The target was the UPF0231 protein YacL from Salmonella gallinarum.

Target sequence: MDYEFLRDVTGGVKVRMSMGHEVVGHWFNEEVKDNLSLLDEVEQAARTVKGSERSWQRAGHEYTIWMDGEEVMIRANQLDFSGDEMEEGMSYYDEESLSLCGMEDFLRVVAAYREFVSKA

Starting minibinder sequence: GLALIAFYENQVAFYKGEVRQSESDLRQAERDGAPEAEIKEASRIHLNYSAISWQNKVNLRKAKADYEASQ

Backbone model:
């Protein structure tokens, strides 16, 4: 899972992810932004779920993040993934719907994001 | 029940393999410089398996909770 950090003309940070993980970038851009305490919460949740059968989730304004000990899933809130409604072979998911990635890969992006933001 | 839990455990294992394979196929297409349409199709396939994989994990958690509530 590859990533890139950019600064816009206002100095705001934008995250662009490799193809298939675009929603991870959107989550940083729409939910995290300047709110590093959200990343503290996410990293704490990651430690809590690691090596267990527990999961954790946090609904944001536009995206929801889910984690278990192995993986992270981020999805757009308007795309409701209730447990009974997901059908095998559904014809439409795209770069704006969801992303599933490994926990280690996700935490690597979080750490890189913190370092990039700190270089104001 | 236990049969439903076993079913979703098998589904989780199977689709975890499909997610891994489809991501590998996407990365290979990118490395080979495949046409953009082929790379986008590989990405779409990977996203679909990711959604299915996640749904089976949700279903497994629900099946386990329902079984525990019935004990």
């Amino acid at each position: 899972m590859d990533y890139e950090f950019l600064r816009d003309v206002t100095g705001g940070v934008k995250v662009r992810m490799s193809m298939g993980h675009e929603v991870v970038g959107h989550w940083f851009n729409e939910e995290v932004k300047d709110n590093l305490s959200l990343l503290d919460e996410v990293e704490q949740a990651a430690r809590t779920v690691k090596g267990s059968e527990r999961s954790w989730q946090r609904a944001g304004h536009e995206y929801t993040i889910w984690m278990d000990g192995e993986e992270v899933m981020i999805r757009a809130n308007q795309l409701d993934f209730s447990g009974d409604e997901m059908e095998e072979g559904m014809s439409y998911y795209d770069e704006e719907s969801l992303s599933l990635c490994g926990m280690e890969d996700f935490l690597r992006v979080v750490a890189a994001y913190r370092e990039f933001v700190s270089k104001a | 029940g236990l049969a439903l839990i076993a079913f979703y455990e098998n589904q989780v294992a199977f689709y975890k393999g499909e997610v891994r394979q489809s991501e590998s196929d996407l990365r290979q297409a990118e490395r080979d410089g495949a046409p953009e349409a082929e790379i986008k199709e590989a990405s779409r396939i990977h996203l679909n398996y990711s959604a299915i994989s996640w749904q089976n994990k949700v279903n497994l958690r629900k099946a386990k909770a329902d079984y525990e509530a019935s004990q």

All structures and binding outcomes described here were computed rather than measured.

## Mutant 1

There was reason to expect that S43W, I52L and W54N together made binding far weaker. The mutant could not be placed reliably on the target. In the starting design, the first incumbent, these second-helix residues had different roles: S43 lay against target M19, I52 grazed target M86 and G89, and W54 rested on target W66, M73 and F81. Replacing a large aromatic ring with a small polar amide plausibly harmed that hydrophobic packing, although W54N was not tested alone.

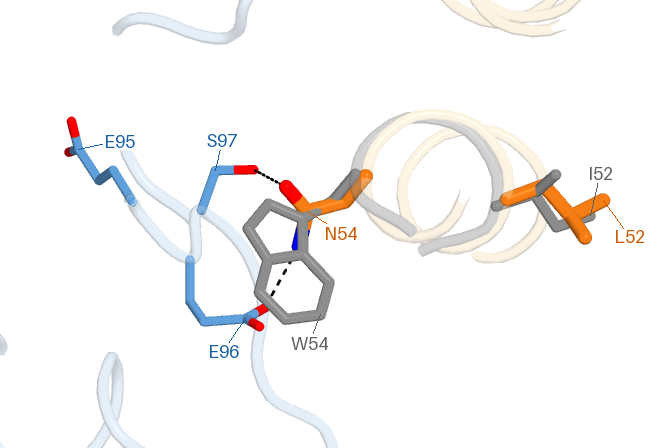
W54N and I52L near target E95, E96 and S97, with the old binder superposed on the new pose (old side chains gray, new ones orange, target residues blue). The close-ups each come from a single predicted structure, whose polar contacts are dashed; the description keeps to bonds found in a majority of the models.

## Mutant 2

A51V was flagged for a predicted loss of affinity. Binder A51 had touched target Y93, whereas valine also reached M86, M90 and L98. However, the pose shifted, first-helix contacts with target M19 were lost, and binder E23 and E30 approached the like-charged target D105 and D2. The branched side chain may have been too bulky for the original fit.

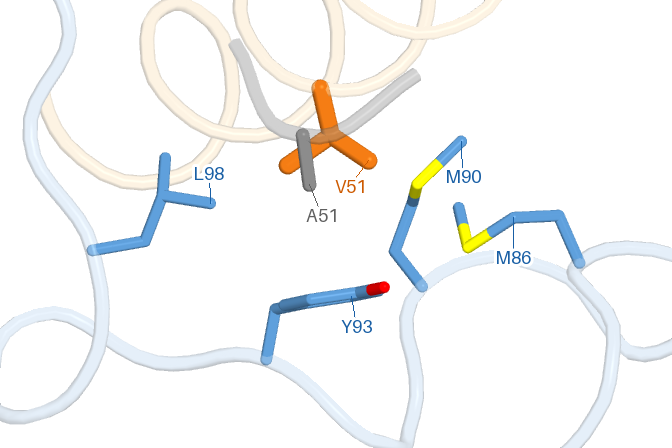
A51V with target M86, M90, Y93 and L98.

## Mutant 3

L47I, Q55F and K57Y seemed to leave predicted affinity about where it was. Binder I47 kept the leucine's partners, and F55 spread beyond target M86 to a patch including F81 and Y93. Binder Y57 exchanged the lysine's salt bridges to target D68 and E71 for a hydrogen bond to S55 and packing against W66. Added aromatic contact may have offset the lost charge pairing.

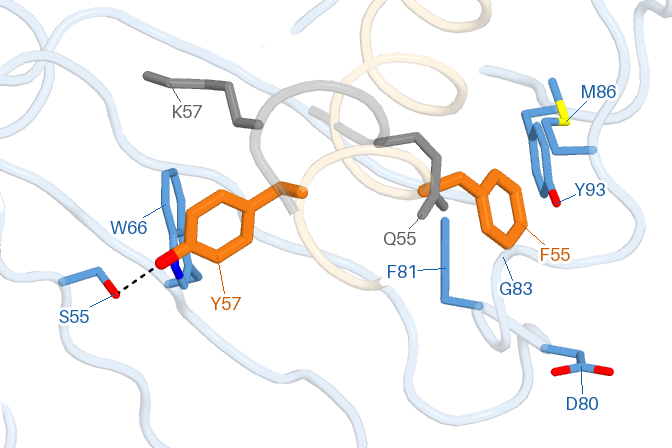
Q55F and K57Y with target S55, W66, F81, M86 and Y93.

## Mutant 4

Y15R, K16Y and K57H were expected to weaken binding greatly, and no dependable pose emerged. Binder Y15, on the first helix, had lacked a stable partner, but K16 had paired with target E70, and K57 with target D68 and E71. Removing both lysines from this acidic patch was a plausible cause, though an effect of R15 could not be excluded.

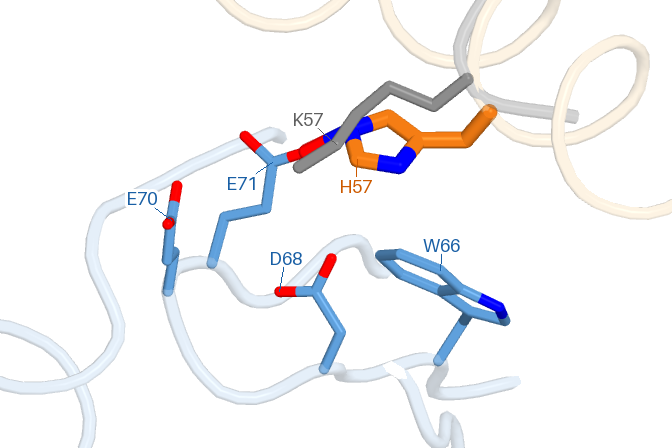
K57H with target W66, D68, E70 and E71.

## Mutant 5

Y15F, L47I and N48H were flagged for a predicted affinity gain, and this mutant became the incumbent. Binder I47 retained target Y93, D94 and L98 and added E95, while F15 and H48 made no persistent contact. Elsewhere, binder V19 met target L100, and binder R61 hydrogen-bonded to the backbone of target E53. Isoleucine may have suited the target loop, but it had also appeared in the neutral mutant 3, and no single substitution could be credited.

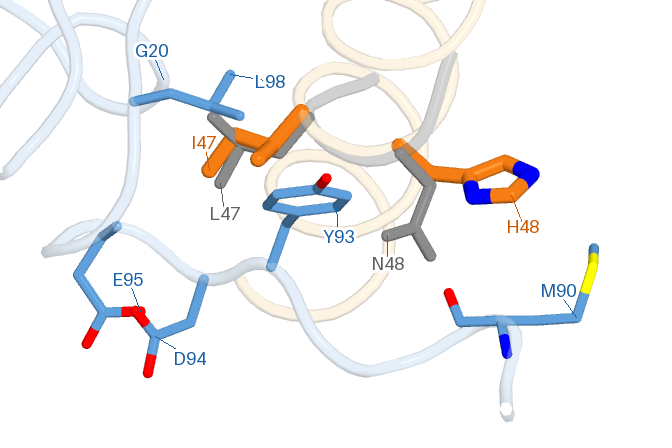
L47I and N48H with target M90, Y93, D94, E95 and L98.

## Mutant 6

It seemed that K64N probably lowered predicted affinity, and it was not retained. Binder K64, late in the second helix, had formed a salt bridge with target E53; the shorter, neutral asparagine found no lasting partner. New packing elsewhere, including binder W54 against target F81, apparently did not compensate.

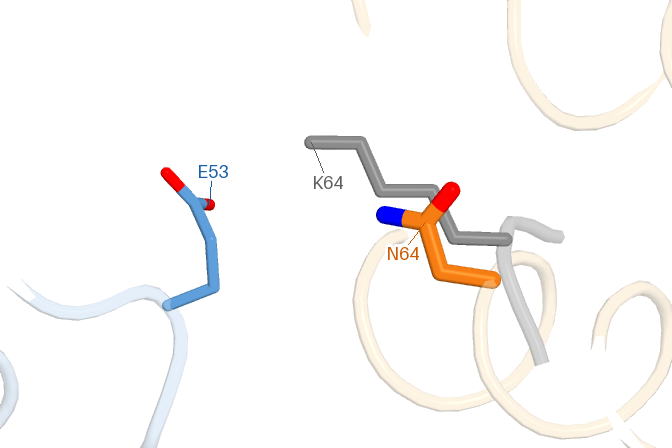
K64N with target E53.

## Mutant 7

There was reason to expect that E36Y and S53Y strengthened binding, and both were carried forward. Binder E36 had made no stable contact, whereas Y36 lay against target M19. Binder S53 had only brushed target L100, whereas Y53 packed against L100 and E71 and hydrogen-bonded to the latter. Tyrosine's ring and hydroxyl plausibly suited this mixed nonpolar and acidic surface, although the contributions of the substitutions were not separated.

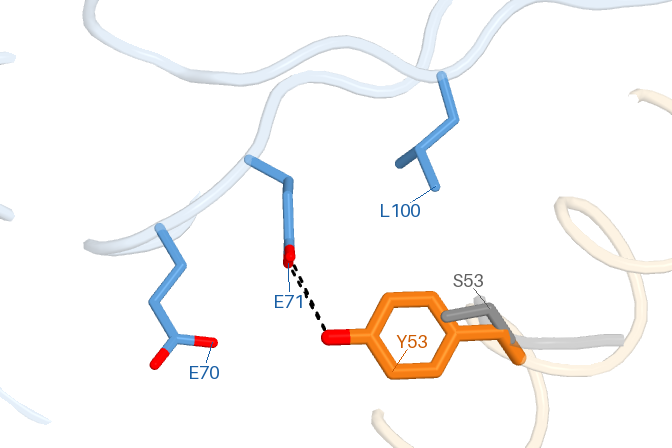
S53Y with target E70, E71 and L100.

## Mutant 8

H46F registered as a predicted gain in affinity and joined the incumbent. Binder H46, on the second helix, had made only glancing contact with target H21 and L100. Phenylalanine settled against target G20 and H21, suggesting that a larger, nonpolar ring covered this loop better. Binder R27 also gained a hydrogen bond to target H21, while binder S43 lost its packing against target M19.

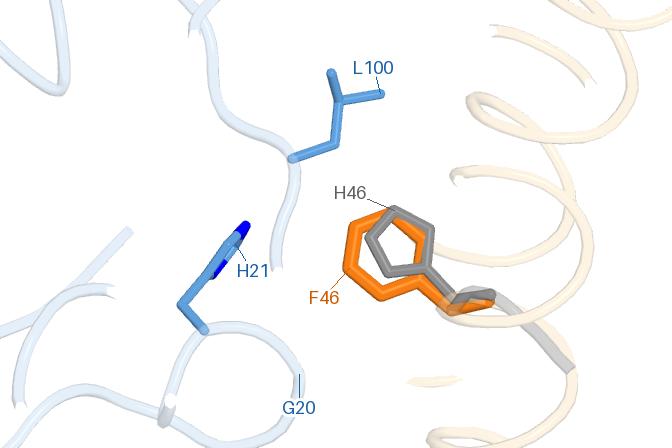
H46F with target G20, H21 and L100.

## Mutant 9

I39W, I47F and W54H appeared to leave modelled affinity far lower. Binder W39 and F47 kept their predecessors' partners. Binder H54 still touched target W66 and M73 but lacked the tryptophan's reach to D68, E71 and L100. As in mutant 1, shrinking position 54 was a likely cause. Extra bulk at 39 or 47 may also have mattered, since binder Y36 and S43 lost contacts with target M19 and G20, respectively.

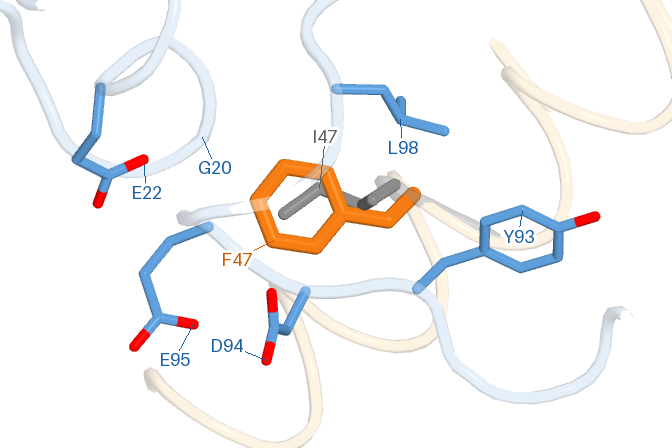
I47F with target G20, Y93, D94, E95 and L98.

## Mutant 10

E9K, K40E and E68R were predicted to have little net effect on affinity, and the incumbent stood. Binder position 9 had no steady partner before or after. K40E removed a salt bridge to target E95, while R68, near the binder's C-terminus, formed one with target E53. These electrostatic changes may have cancelled.

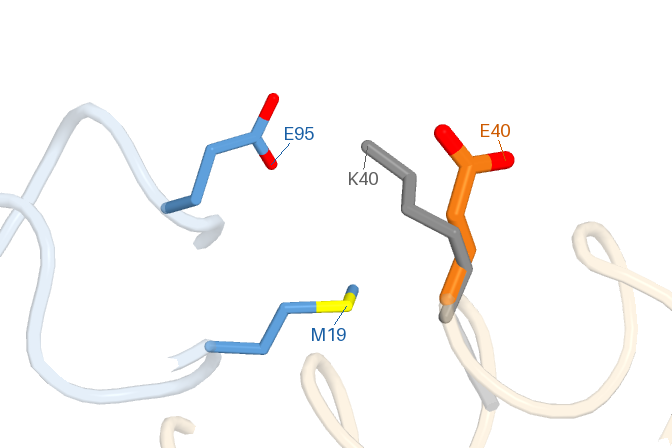
K40E with target M19 and E95.

## Mutant 11

K16Y, S43T and I47H were expected to make binding neither stronger nor weaker, and were not kept. Binder position 16 lost its salt bridge to target E70, and position 43 its hydrogen bond to the target G20 backbone. Binder H47, however, hydrogen-bonded to the backbone of target G20, E95 and L98. A polar ring able to satisfy those backbone groups may have balanced the losses.

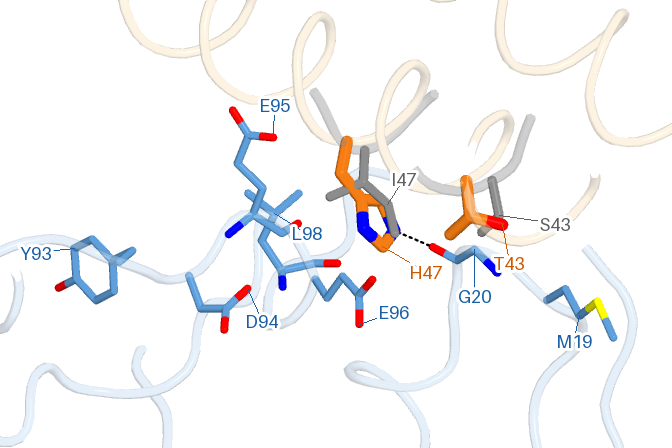
I47H and S43T with target G20, E95, E96 and L98.

## Mutant 12

F15Y and Y49F seemed to leave computed affinity essentially unchanged, so the incumbent remained. Neither binder position engaged the target persistently in either form, consistent with little effect from adding or removing a ring hydroxyl.

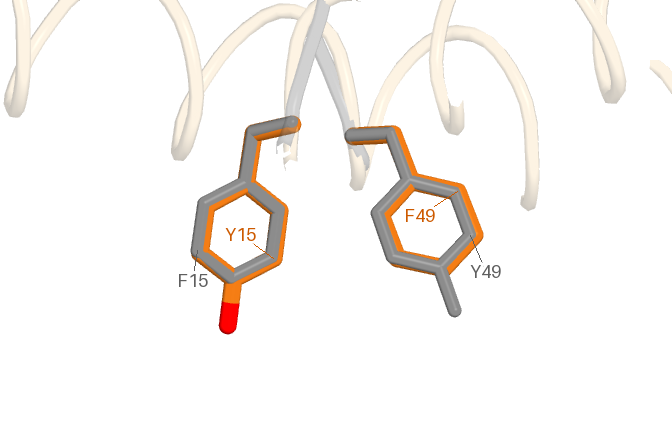
F15Y and Y49F, with no target residue near enough to be drawn.

## Mutant 13

I39K, E41R and E68R were flagged for a slight predicted affinity gain and were adopted. Binder K39 still lay against target M19, presumably through its aliphatic stem, and R41 had no stable partner. Binder R68 again paired with target E53, and binder R44 gained a salt bridge to target E95. Unlike mutant 10, this design kept K40, so added positive charge may have helped without an offsetting loss.

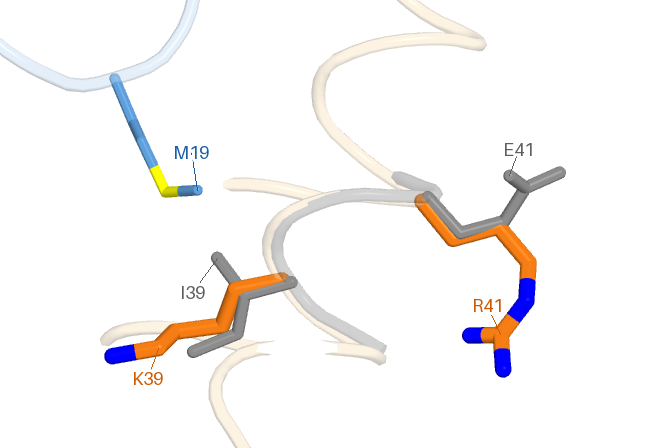
I39K and E41R with target M19.

## Mutant 14

There was reason to expect that G1D, R27K and K39R left binding about the same, and they were not adopted. Binder D1, at the N-terminus, made no lasting contact, and R39 preserved packing against target M19. Binder K27 lost the arginine's hydrogen bonds to target H21 and the M19 backbone, but binder E23 gained a hydrogen bond to H21, possibly compensating.

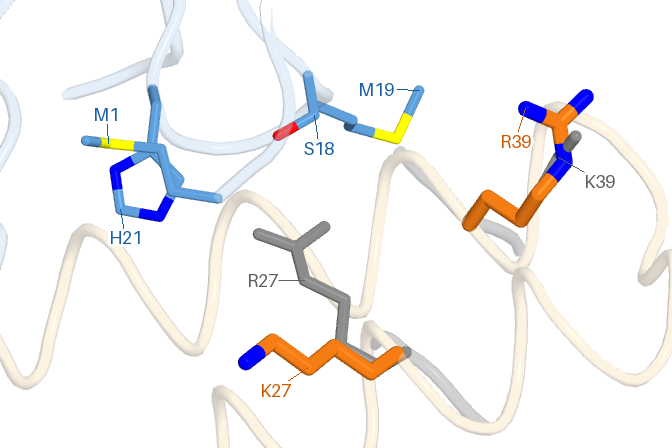
R27K and K39R with target M1, S18, M19 and H21.

## Final design and target preferences

The best design overall was mutant 13, which was predicted to bind far more strongly than the start. It carried Y15F, E36Y, I39K, E41R, H46F, L47I, N48H, S53Y and E68R.

Final sequence: GLALIAFYENQVAFFKGEVRQSESDLRQAERDGAPYAEKKRASRIFIHYSAIYWQNKVNLRKAKADYRASQ

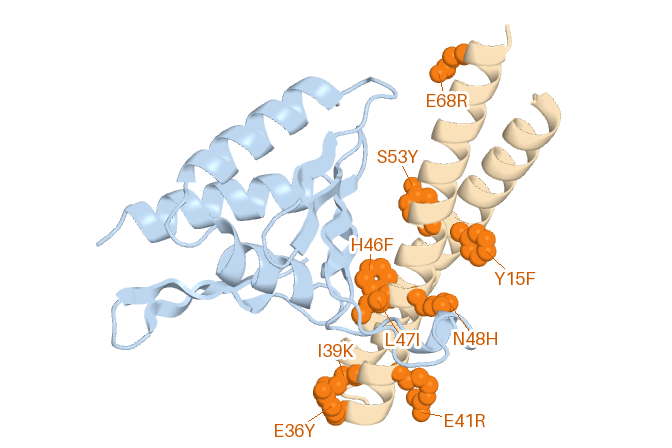
The final complex, with the target pale blue, the binder pale orange and side chains differing from the start as orange spheres.

The predictions favored an interface carried mainly by the binder's second helix, with an aromatic and aliphatic center. Binder W54 covered target W66, M73 and L100; binder Y53 joined target E71 and L100; and binder F46 and Y36 covered the target loop from M19 to H21. Only the benefit of F46 was shown in isolation. Near target Y93 and L98, the models favored a small alanine at binder position 51 and accepted isoleucine or, in one combination, histidine at 47.

Around this center, the predictions favored basic side chains facing the target's acids: binder K40 and R44 at target E95, K16 at E70, K57 and R61 around D68, and K64 and R68 at E53. They argued against replacing binder W54 with a smaller polar residue or removing K16 and K57 together, although both lessons came from combined substitutions. They also disfavored valine at binder position 51 and, less certainly, loss of the positive charge at 64.